The antibody in this study covers a mostly helical patch on a thiol-disulfide isomerase from Alteromonadaceae, along with the loops beside it. The surface mixes charged, aromatic and small hydrophobic side chains with exposed backbone.

Target sequence: MKIAFFTGPQCCLCDDADELLRQSSVYEQLQITKHNIRDNTDHYHLYAVRIPVLKREDNGVELGWPFTLDELELFLK

Starting antibody Fv: VH: QITLKESGPTLVKPTQTLTLTCTVSGFSLTEYVVHWIRQPPGKALEWLGVITRTGRTIYNAAFMSRLTITKDNSKNQVVLTMNNMDPVDTATYYCARPDIPSSDGYYWGQGTLVTVSS VL: DIQMTQSPSSLSASVGDRVTITCKASQDAGVFLAWYQQKPGKAPKLLIYDASNRFTGVPDRFSGSGYGTDFTFTISSLQPEDIATYFCQQYYDLPFTFGQGTKLEIK

Computed backbone of the complex, before any changes:
Amino acid sequence: MKIAFFTGPQCCLCDDADELLRQSSVYEQLQITKHNIRDNTDHYHLYAVRIPVLKREDNGVELGWPFTLDELELFLK
Amino acid sequence: QITLKESGPTLVKPTQTLTLTCTVSGFSLTEYVVHWIRQPPGKALEWLGVITRTGRTIYNAAFMSRLTITKDNSKNQVVLTMNNMDPVDTATYYCARPDIPSSDGYYWGQGTLVTVSS
Amino acid sequence: DIQMTQSPSSLSASVGDRVTITCKASQDAGVFLAWYQQKPGKAPKLLIYDASNRFTGVPDRFSGSGYGTDFTFTISSLQPEDIATYFCQQYYDLPFTFGQGTKLEIK
């Protein structure tokens, strides 16, 4: 499963989201692409005050912080 | 048509709590974030904070000890609460969308002037 | 916090003149800077975003340039309706911060 992970530099909440990703039961099956939103103005316009955001590339569904491990597992189903 | 409108008292005494309501129309608070910004007379705009789609708040550290932003998605309302008002807090208060300046533009409320005096 | 220093604080120019206003950021803001026009008693109006992009419907006489810490806003040929206060905003980091403004008058 391909996941876009929208982040920024020195983002403590992004580190928290990354840790939850590593705890997911399906982590080894994820293809995660991290996007630093400061590198792309279209991403910046969408996500600047919203990061961290996970997006499933198969259906476009987003999961925004805060979220729990349970919410993450449901999002990844 | 997208609109934002600030409402609440126009006169507040020092030490009192200010409560302002931003009523939105033409968009969903579950899809867009809302900022509060103020402008003291003749001075620069000051960003106060934001409430996100999920209800997460981020405040300007200069105000965070006395600032609370909440929302009710079903009522299309975002509420600013600021404790312990002082005459230096006299300003026009705005709510605004979007998250940041972009090709989608931005929408500001008309603003409401709040005067803090005895 | 990123401080925005705007200059000049006021200026007076004639119709047809080229007007230049600058903002200097205390830290790198990349391209994440906007310019606004504000007329008395009104909310700010977005003119330029991402340092150089004109917002939809903004006349061609308005332009912006810059990157990092040094940003310039230009009106190529001043018109009577351009009487306003102009200011920049950085949105690279929270809190978002604004220049103090330049009050533009026509002689």
């Amino acid at each position: 499963m391909k996941i876009a992970f929208f982040t920024g530099p020195q983002c403590c909440l992004c580190d928290d989201a990354d840790e939850l990703l590593r705890q997911s039961s399906v982590y080894e099956q994820l293809q995660i692409t991290k996007h630093n939103i400061r590198d792309n103005t279209d991403h910046y316009h969408l996500y600047a005050v919203r990061i961290p955001v996970l997006k499933r590339e198969d259906n476009g569904v987003e999961l925004g912080w805060p979220f729990t491990l349970d919410e993450l597992e449901l999002f990844l189903k | 048509q997208i609109t934002l409108k600030e409402s609440g008292p126009t006169l507040v005494k020092p030490t009192q709590t200010l409560t302002l309501t931003c009523t939105v129309s033409g968009f969903s608070l579950t899809e867009y974030v809302v900022h509060w910004i103020r402008q003291p007379p003749g001075k620069a705009l000051e960003w106060l904070g934001v409430i996100t789609r999920t209800g997460r708040t981020i405040y300007n550290a200069a105000f965070m000890s006395r600032l609370t932003i909440t929302k009710d998605n079903s009522k299309n309302q975002v509420v600013l609460t600021m404790n312990n008002m002082d005459p230096v807090d006299t300003a026009t208060y705005y709510c605004a969308r979007p998250d940041i300046p972009s090709s989608d533009g931005y929408y500001w409320g008309q603003g409401t002037l709040v005067t803090v005096s005895s | 916090d990123i401080q925005m220093t705007q200059s000049p604080s006021s200026l007076s120019a004639s119709v047809g003149d080229r007007v230049t206003i600058t903002c200097k950021a205390s830290q790198d803001a990349g391209v994440f800077l906007a310019w606004y026009q504000q007329k008395p008693g009104k909310a700010p109006k977005l003119l330029i975003y991402d340092a150089s992009n004109r917002f939809t419907g903004v006349p061609d006489r308005f332009s912006g340039s810059g990157y990092g810490t040094d940003f310039t806003f230009t009106i190529s040929s001043l018109q009577p309706e351009d009487i306003a206060t102009y200011f920049c905003q950085q949105y690279y980091d929270l809190p978002f911060t604004f220049g103090q403004g330049t009050k533009l008058e026509i002689k």

Residues are numbered sequentially along each chain, without an antibody numbering scheme. All structures and binding effects here are model predictions, so experiments might tell a different story. Each mutant is built on the current lead, initially the starting antibody, and compared with it.

## Heavy-chain D99E and light-chain D93Q/F96W

Heavy-chain D99E with light-chain D93Q/F96W is expected to reduce affinity. In the current lead, light-chain D93 forms a salt bridge with target R38, light-chain F96 rests against target V49, and heavy-chain D99 has no lasting contact. Glutamine removes a charge and tryptophan adds bulk, but the mutant cannot be placed reliably on the target, so the cause remains open.

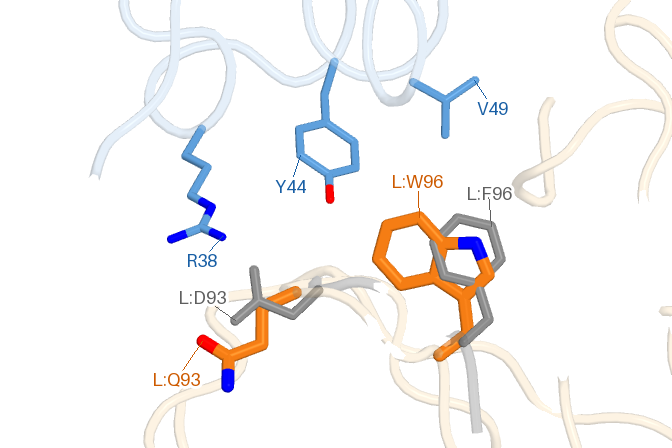
Light-chain D93Q/F96W near target R38, Y44 and V49, with old side chains in gray, new ones in orange and target residues in blue. Only one of the repeated predictions is pictured each time, with dashes for its possible hydrogen bonds; only those that persist from model to model count as bonds in the text.

## Heavy-chain R56E

The heavy-chain R56E mutant is expected to be a weaker binder. The arginine lies against target L13 and hydrogen-bonds to the backbone of target V49 and I51. Glutamate cannot donate such bonds, which may be why no dependable binding arrangement emerges.

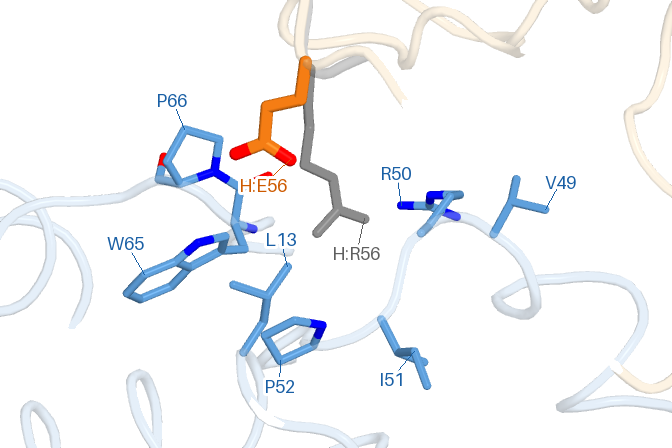
Heavy-chain R56E laid onto the current lead's pose, near target L13, V49 and I51.

## Heavy-chain P101M and light-chain F32Y/D50H

Combining heavy-chain P101M with light-chain F32Y/D50H is expected to lower affinity. Beforehand, light-chain F32 contacts target R38, T41 and Y44, while target H45 makes a hydrogen bond with light-chain D50 and grazes heavy-chain P101. The mutant's position is uncertain, and no single replacement can be blamed.

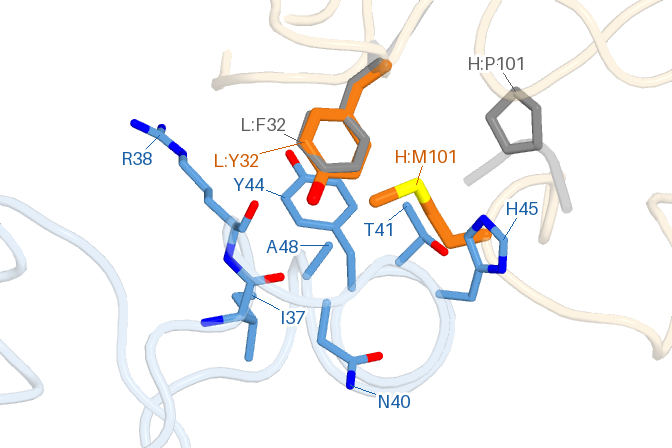
Light-chain F32Y and heavy-chain P101M laid onto the current lead's pose, near target R38, T41, Y44 and H45.

## Heavy-chain R56K

Heavy-chain R56K is expected to reduce affinity. Lysine keeps the positive charge, yet it too yields no convincing complex. With both glutamate and lysine falling short, the likely requirement is arginine's branched guanidinium group, which can reach several target backbone carbonyls at once.

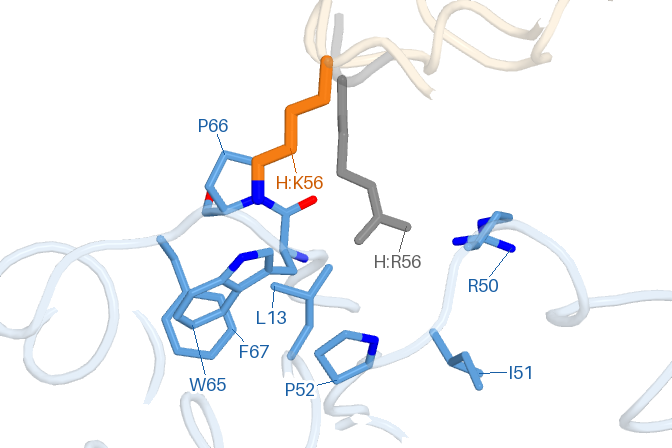
Heavy-chain R56K laid onto the current lead's pose, near target L13, R50, I51 and W65.

## Light-chain Y91R

With light-chain Y91R, the antibody is expected to be a weaker binder. The tyrosine sits against target Y44 and also makes a backbone hydrogen bond to it. A flexible, charged arginine probably substitutes poorly for the ring, although the mutant's modelled placement is too uncertain to show this.

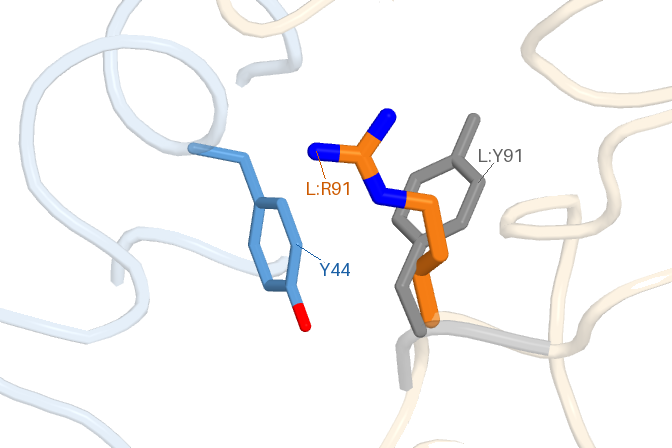
Light-chain Y91R laid onto the current lead's pose, beside target Y44.

## Heavy-chain R53E

Heavy-chain R53E is expected to enhance affinity greatly, and this mutant becomes the current lead. The old arginine forms a salt bridge with target E62 but also presses against target R50, putting like charges together. Glutamate gives up the first interaction and forms a salt bridge with R50 while still lying against it. Turning repulsion into attraction plausibly explains the gain. Elsewhere, heavy-chain T54 settles against target W65, and light-chain D50 against target T41.

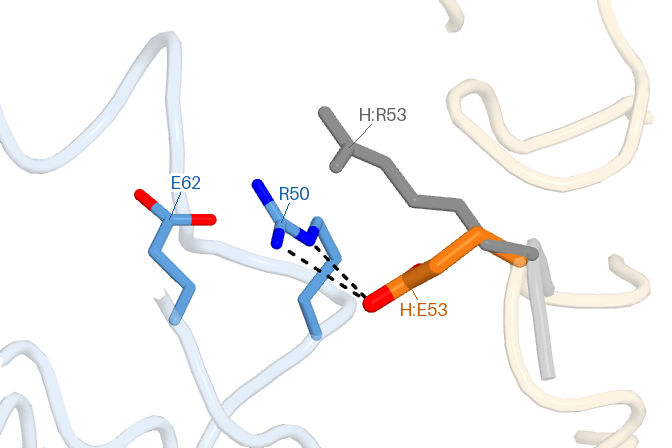
Heavy-chain R53E with target R50 and E62.

## Heavy-chain T52V/I58L/Y106H

The heavy-chain T52V/I58L/Y106H mutant is expected to be a stronger binder, and all three replacements carry forward. Heavy-chain T52 and I58 only brush target V49. Their successors both fit against it, and V52 also meets target R50, while heavy-chain position 106 has no steady contact either way. Better hydrophobic packing is a reasonable explanation, though no replacement is tested alone.

Heavy-chain R56 also trades a hydrogen bond to the backbone of target V49 for one to that of W65. Target H45 gains contact with heavy-chain P101 and a hydrogen bond with the backbone of heavy-chain I100.

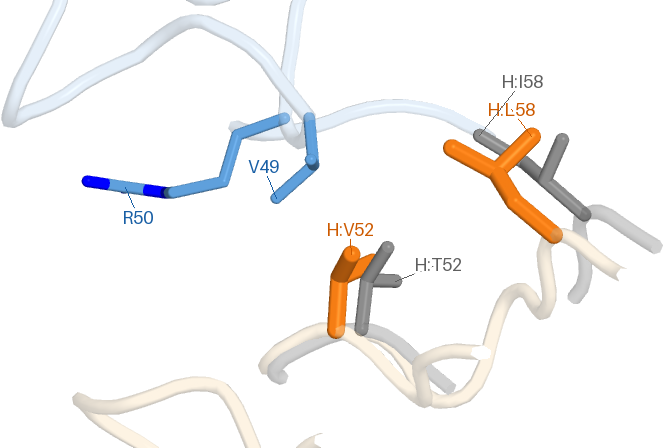
Heavy-chain T52V/I58L with target V49 and R50.

## Heavy-chain V52A/D99F and light-chain D50K

Heavy-chain V52A/D99F plus light-chain D50K is expected to reduce affinity sharply. Alanine shortens a side chain that touches target V49 and R50, and lysine reverses the charge of one that touches target T41 and hydrogen-bonds to H45. Heavy-chain D99 has no stable contact to lose. Without a trustworthy model of the complex, any of the three could contribute.

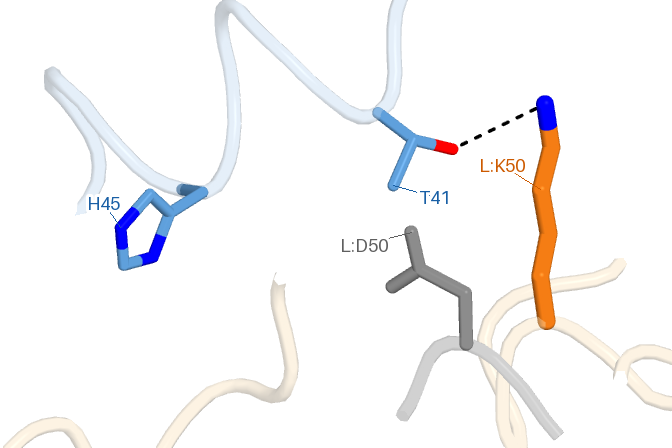
Light-chain D50K with target T41 and H45.

## Light-chain F32N

Light-chain F32N is expected to leave affinity about the same and is not kept. Asparagine retains the contact with target Y44 but loses T41. Hydrogen bonds from the heavy-chain I100 backbone to target H45 and from light-chain Y92 to target R38 also disappear. An aromatic ring seems dispensable here.

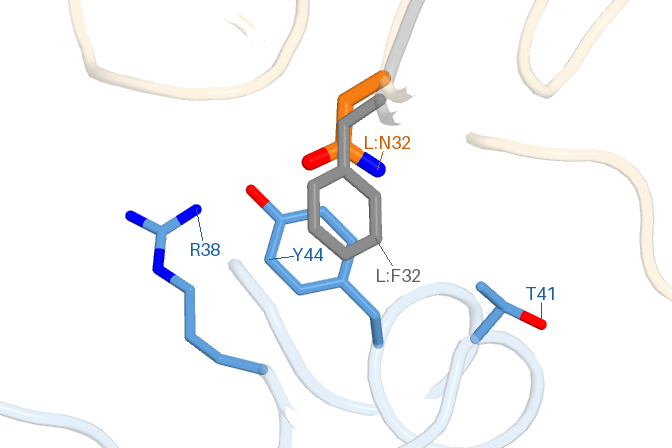
Light-chain F32N with target R38, T41 and Y44.

## Heavy-chain V52T/E53D/I100V

Heavy-chain V52T/E53D/I100V is expected to give a weaker binder. Threonine hardly reaches target V49, and the shorter aspartate keeps the salt bridge to target R50 but no longer lies along it. Heavy-chain R56 also loses hydrogen bonds to the backbone of target R50 and W65. The new valine contacts target Y44 and H45, so the loosening around positions 52 and 53 looks the likelier cause.

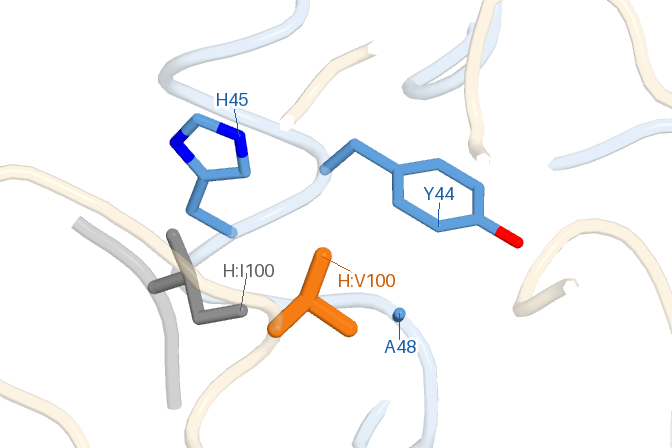
Heavy-chain I100V with target Y44, H45 and A48.

## Light-chain D93E

For light-chain D93E, expected affinity is essentially unchanged, so the current lead stays. The salt bridge to target R38 gives way to glancing contacts with R38 and Y44, and heavy-chain P101 loses its packing against target H45. This particular salt bridge apparently adds little.

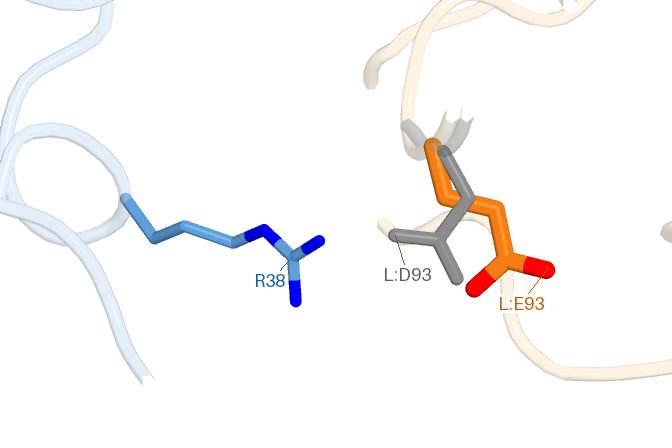
Light-chain D93E with target R38.

## Heavy-chain E31N/E53Y/P101L

The heavy-chain E31N/E53Y/P101L mutant is expected to be a much weaker binder. Tyrosine touches and hydrogen-bonds to target R50 but cannot pair with its charge, a probable source of the loss. Heavy-chain R56 and I100 also lose their hydrogen bonds to target W65 and H45, respectively. The leucine reaches target D42, H45 and L46, while heavy-chain position 31 stays out of steady contact.

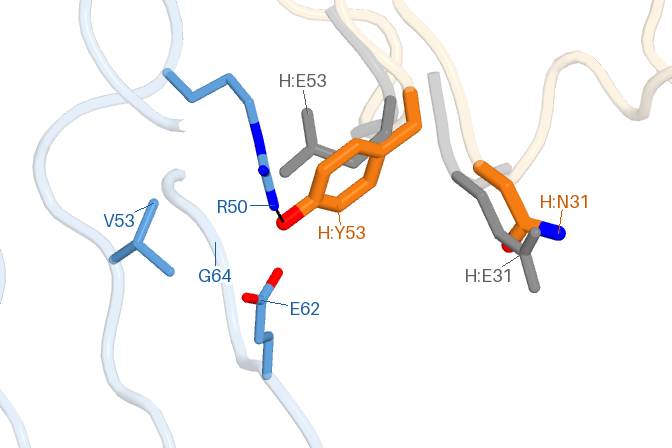
Heavy-chain E31N/E53Y with target R50, V53, E62 and G64.

## Heavy-chain P101L/S103E and light-chain Y92D

Heavy-chain P101L/S103E with light-chain Y92D is expected to enhance affinity, and all three join the current lead. Light-chain D92 keeps the backbone hydrogen bonds to target R38 and Y44. It also forms a salt bridge with R38 in place of tyrosine's packing and hydrogen bond, as light-chain D93 loses its own bridge.

Heavy-chain L101 covers target D42 as well as H45, although neighboring I100 loses its backbone hydrogen bond to H45. Heavy-chain position 103 makes no lasting contact before or after. The new charge pair and the broader leucine contact may both help, but their effects cannot be separated.

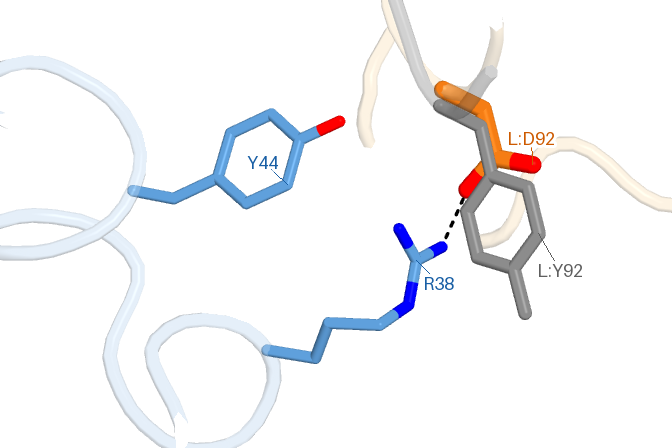
Light-chain Y92D with target R38 and Y44.

## Heavy-chain Y32N/I100V and light-chain S52T

Heavy-chain Y32N/I100V with light-chain S52T is expected to make little difference to affinity and is not adopted. Valine meets target H45 just as isoleucine does, and the other two positions never engage the target consistently. This supports the idea that I100V is not what hurts heavy-chain V52T/E53D/I100V.

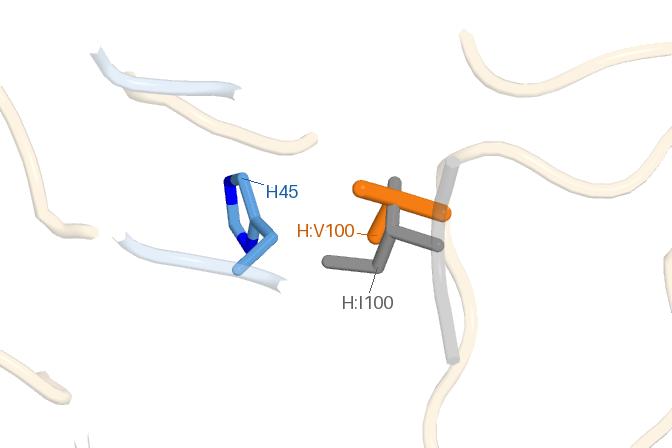
Heavy-chain I100V with target H45.

## Heavy-chain E31S/V52T/E53D

Heavy-chain E31S/V52T/E53D is expected to reduce affinity. Position 31 again has no steady contact. As before, threonine and aspartate give up packing against target V49 and R50 while the salt bridge survives, and heavy-chain R56 loses its bonds to the backbone of target R50 and W65. The repeated pattern implicates V52T/E53D without showing which half matters more.

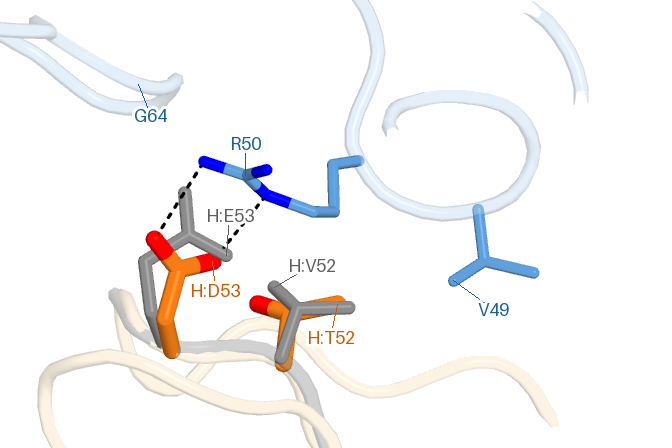
Heavy-chain V52T/E53D with target V49, R50 and G64.

## The final design and what the target wants

The best design carries heavy-chain T52V/R53E/I58L/P101L/S103E/Y106H and light-chain Y92D. Its interface is modelled with confidence, and it is expected to be a far stronger binder than the starting antibody.

Final sequence: VH: QITLKESGPTLVKPTQTLTLTCTVSGFSLTEYVVHWIRQPPGKALEWLGVIVETGRTLYNAAFMSRLTITKDNSKNQVVLTMNNMDPVDTATYYCARPDILSEDGHYWGQGTLVTVSS VL: DIQMTQSPSSLSASVGDRVTITCKASQDAGVFLAWYQQKPGKAPKLLIYDASNRFTGVPDRFSGSGYGTDFTFTISSLQPEDIATYFCQQYDDLPFTFGQGTKLEIK

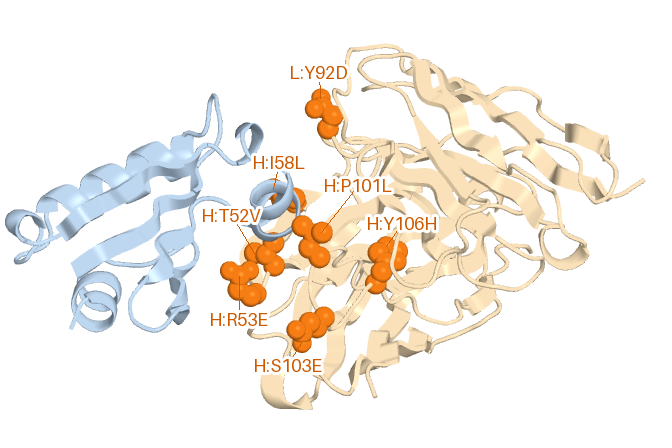
The whole final complex, with the target in pale blue, the antibody in pale orange and side chains that differ from the start as orange spheres.

The predictions most clearly favor glutamate at heavy-chain 53 to pair with target R50, arginine at heavy-chain 56 to bond with the target backbone, and tyrosine at light-chain 91 against target Y44. From combined replacements, they also favor valine and leucine at heavy-chain 52 and 58 around target V49, hydrophobic side chains at heavy-chain 100 and 101 over target H45, and aspartate at light-chain 92 beside target R38. Light-chain 32 and 93 appear more forgiving.

They argue against a positive charge facing target R50, against even lysine in place of heavy-chain R56, and against the heavy-chain V52T/E53D pair. More tentatively, they discourage replacing light-chain D50 beside target H45 or trading the charge at heavy-chain 53 for a neutral hydrogen bond.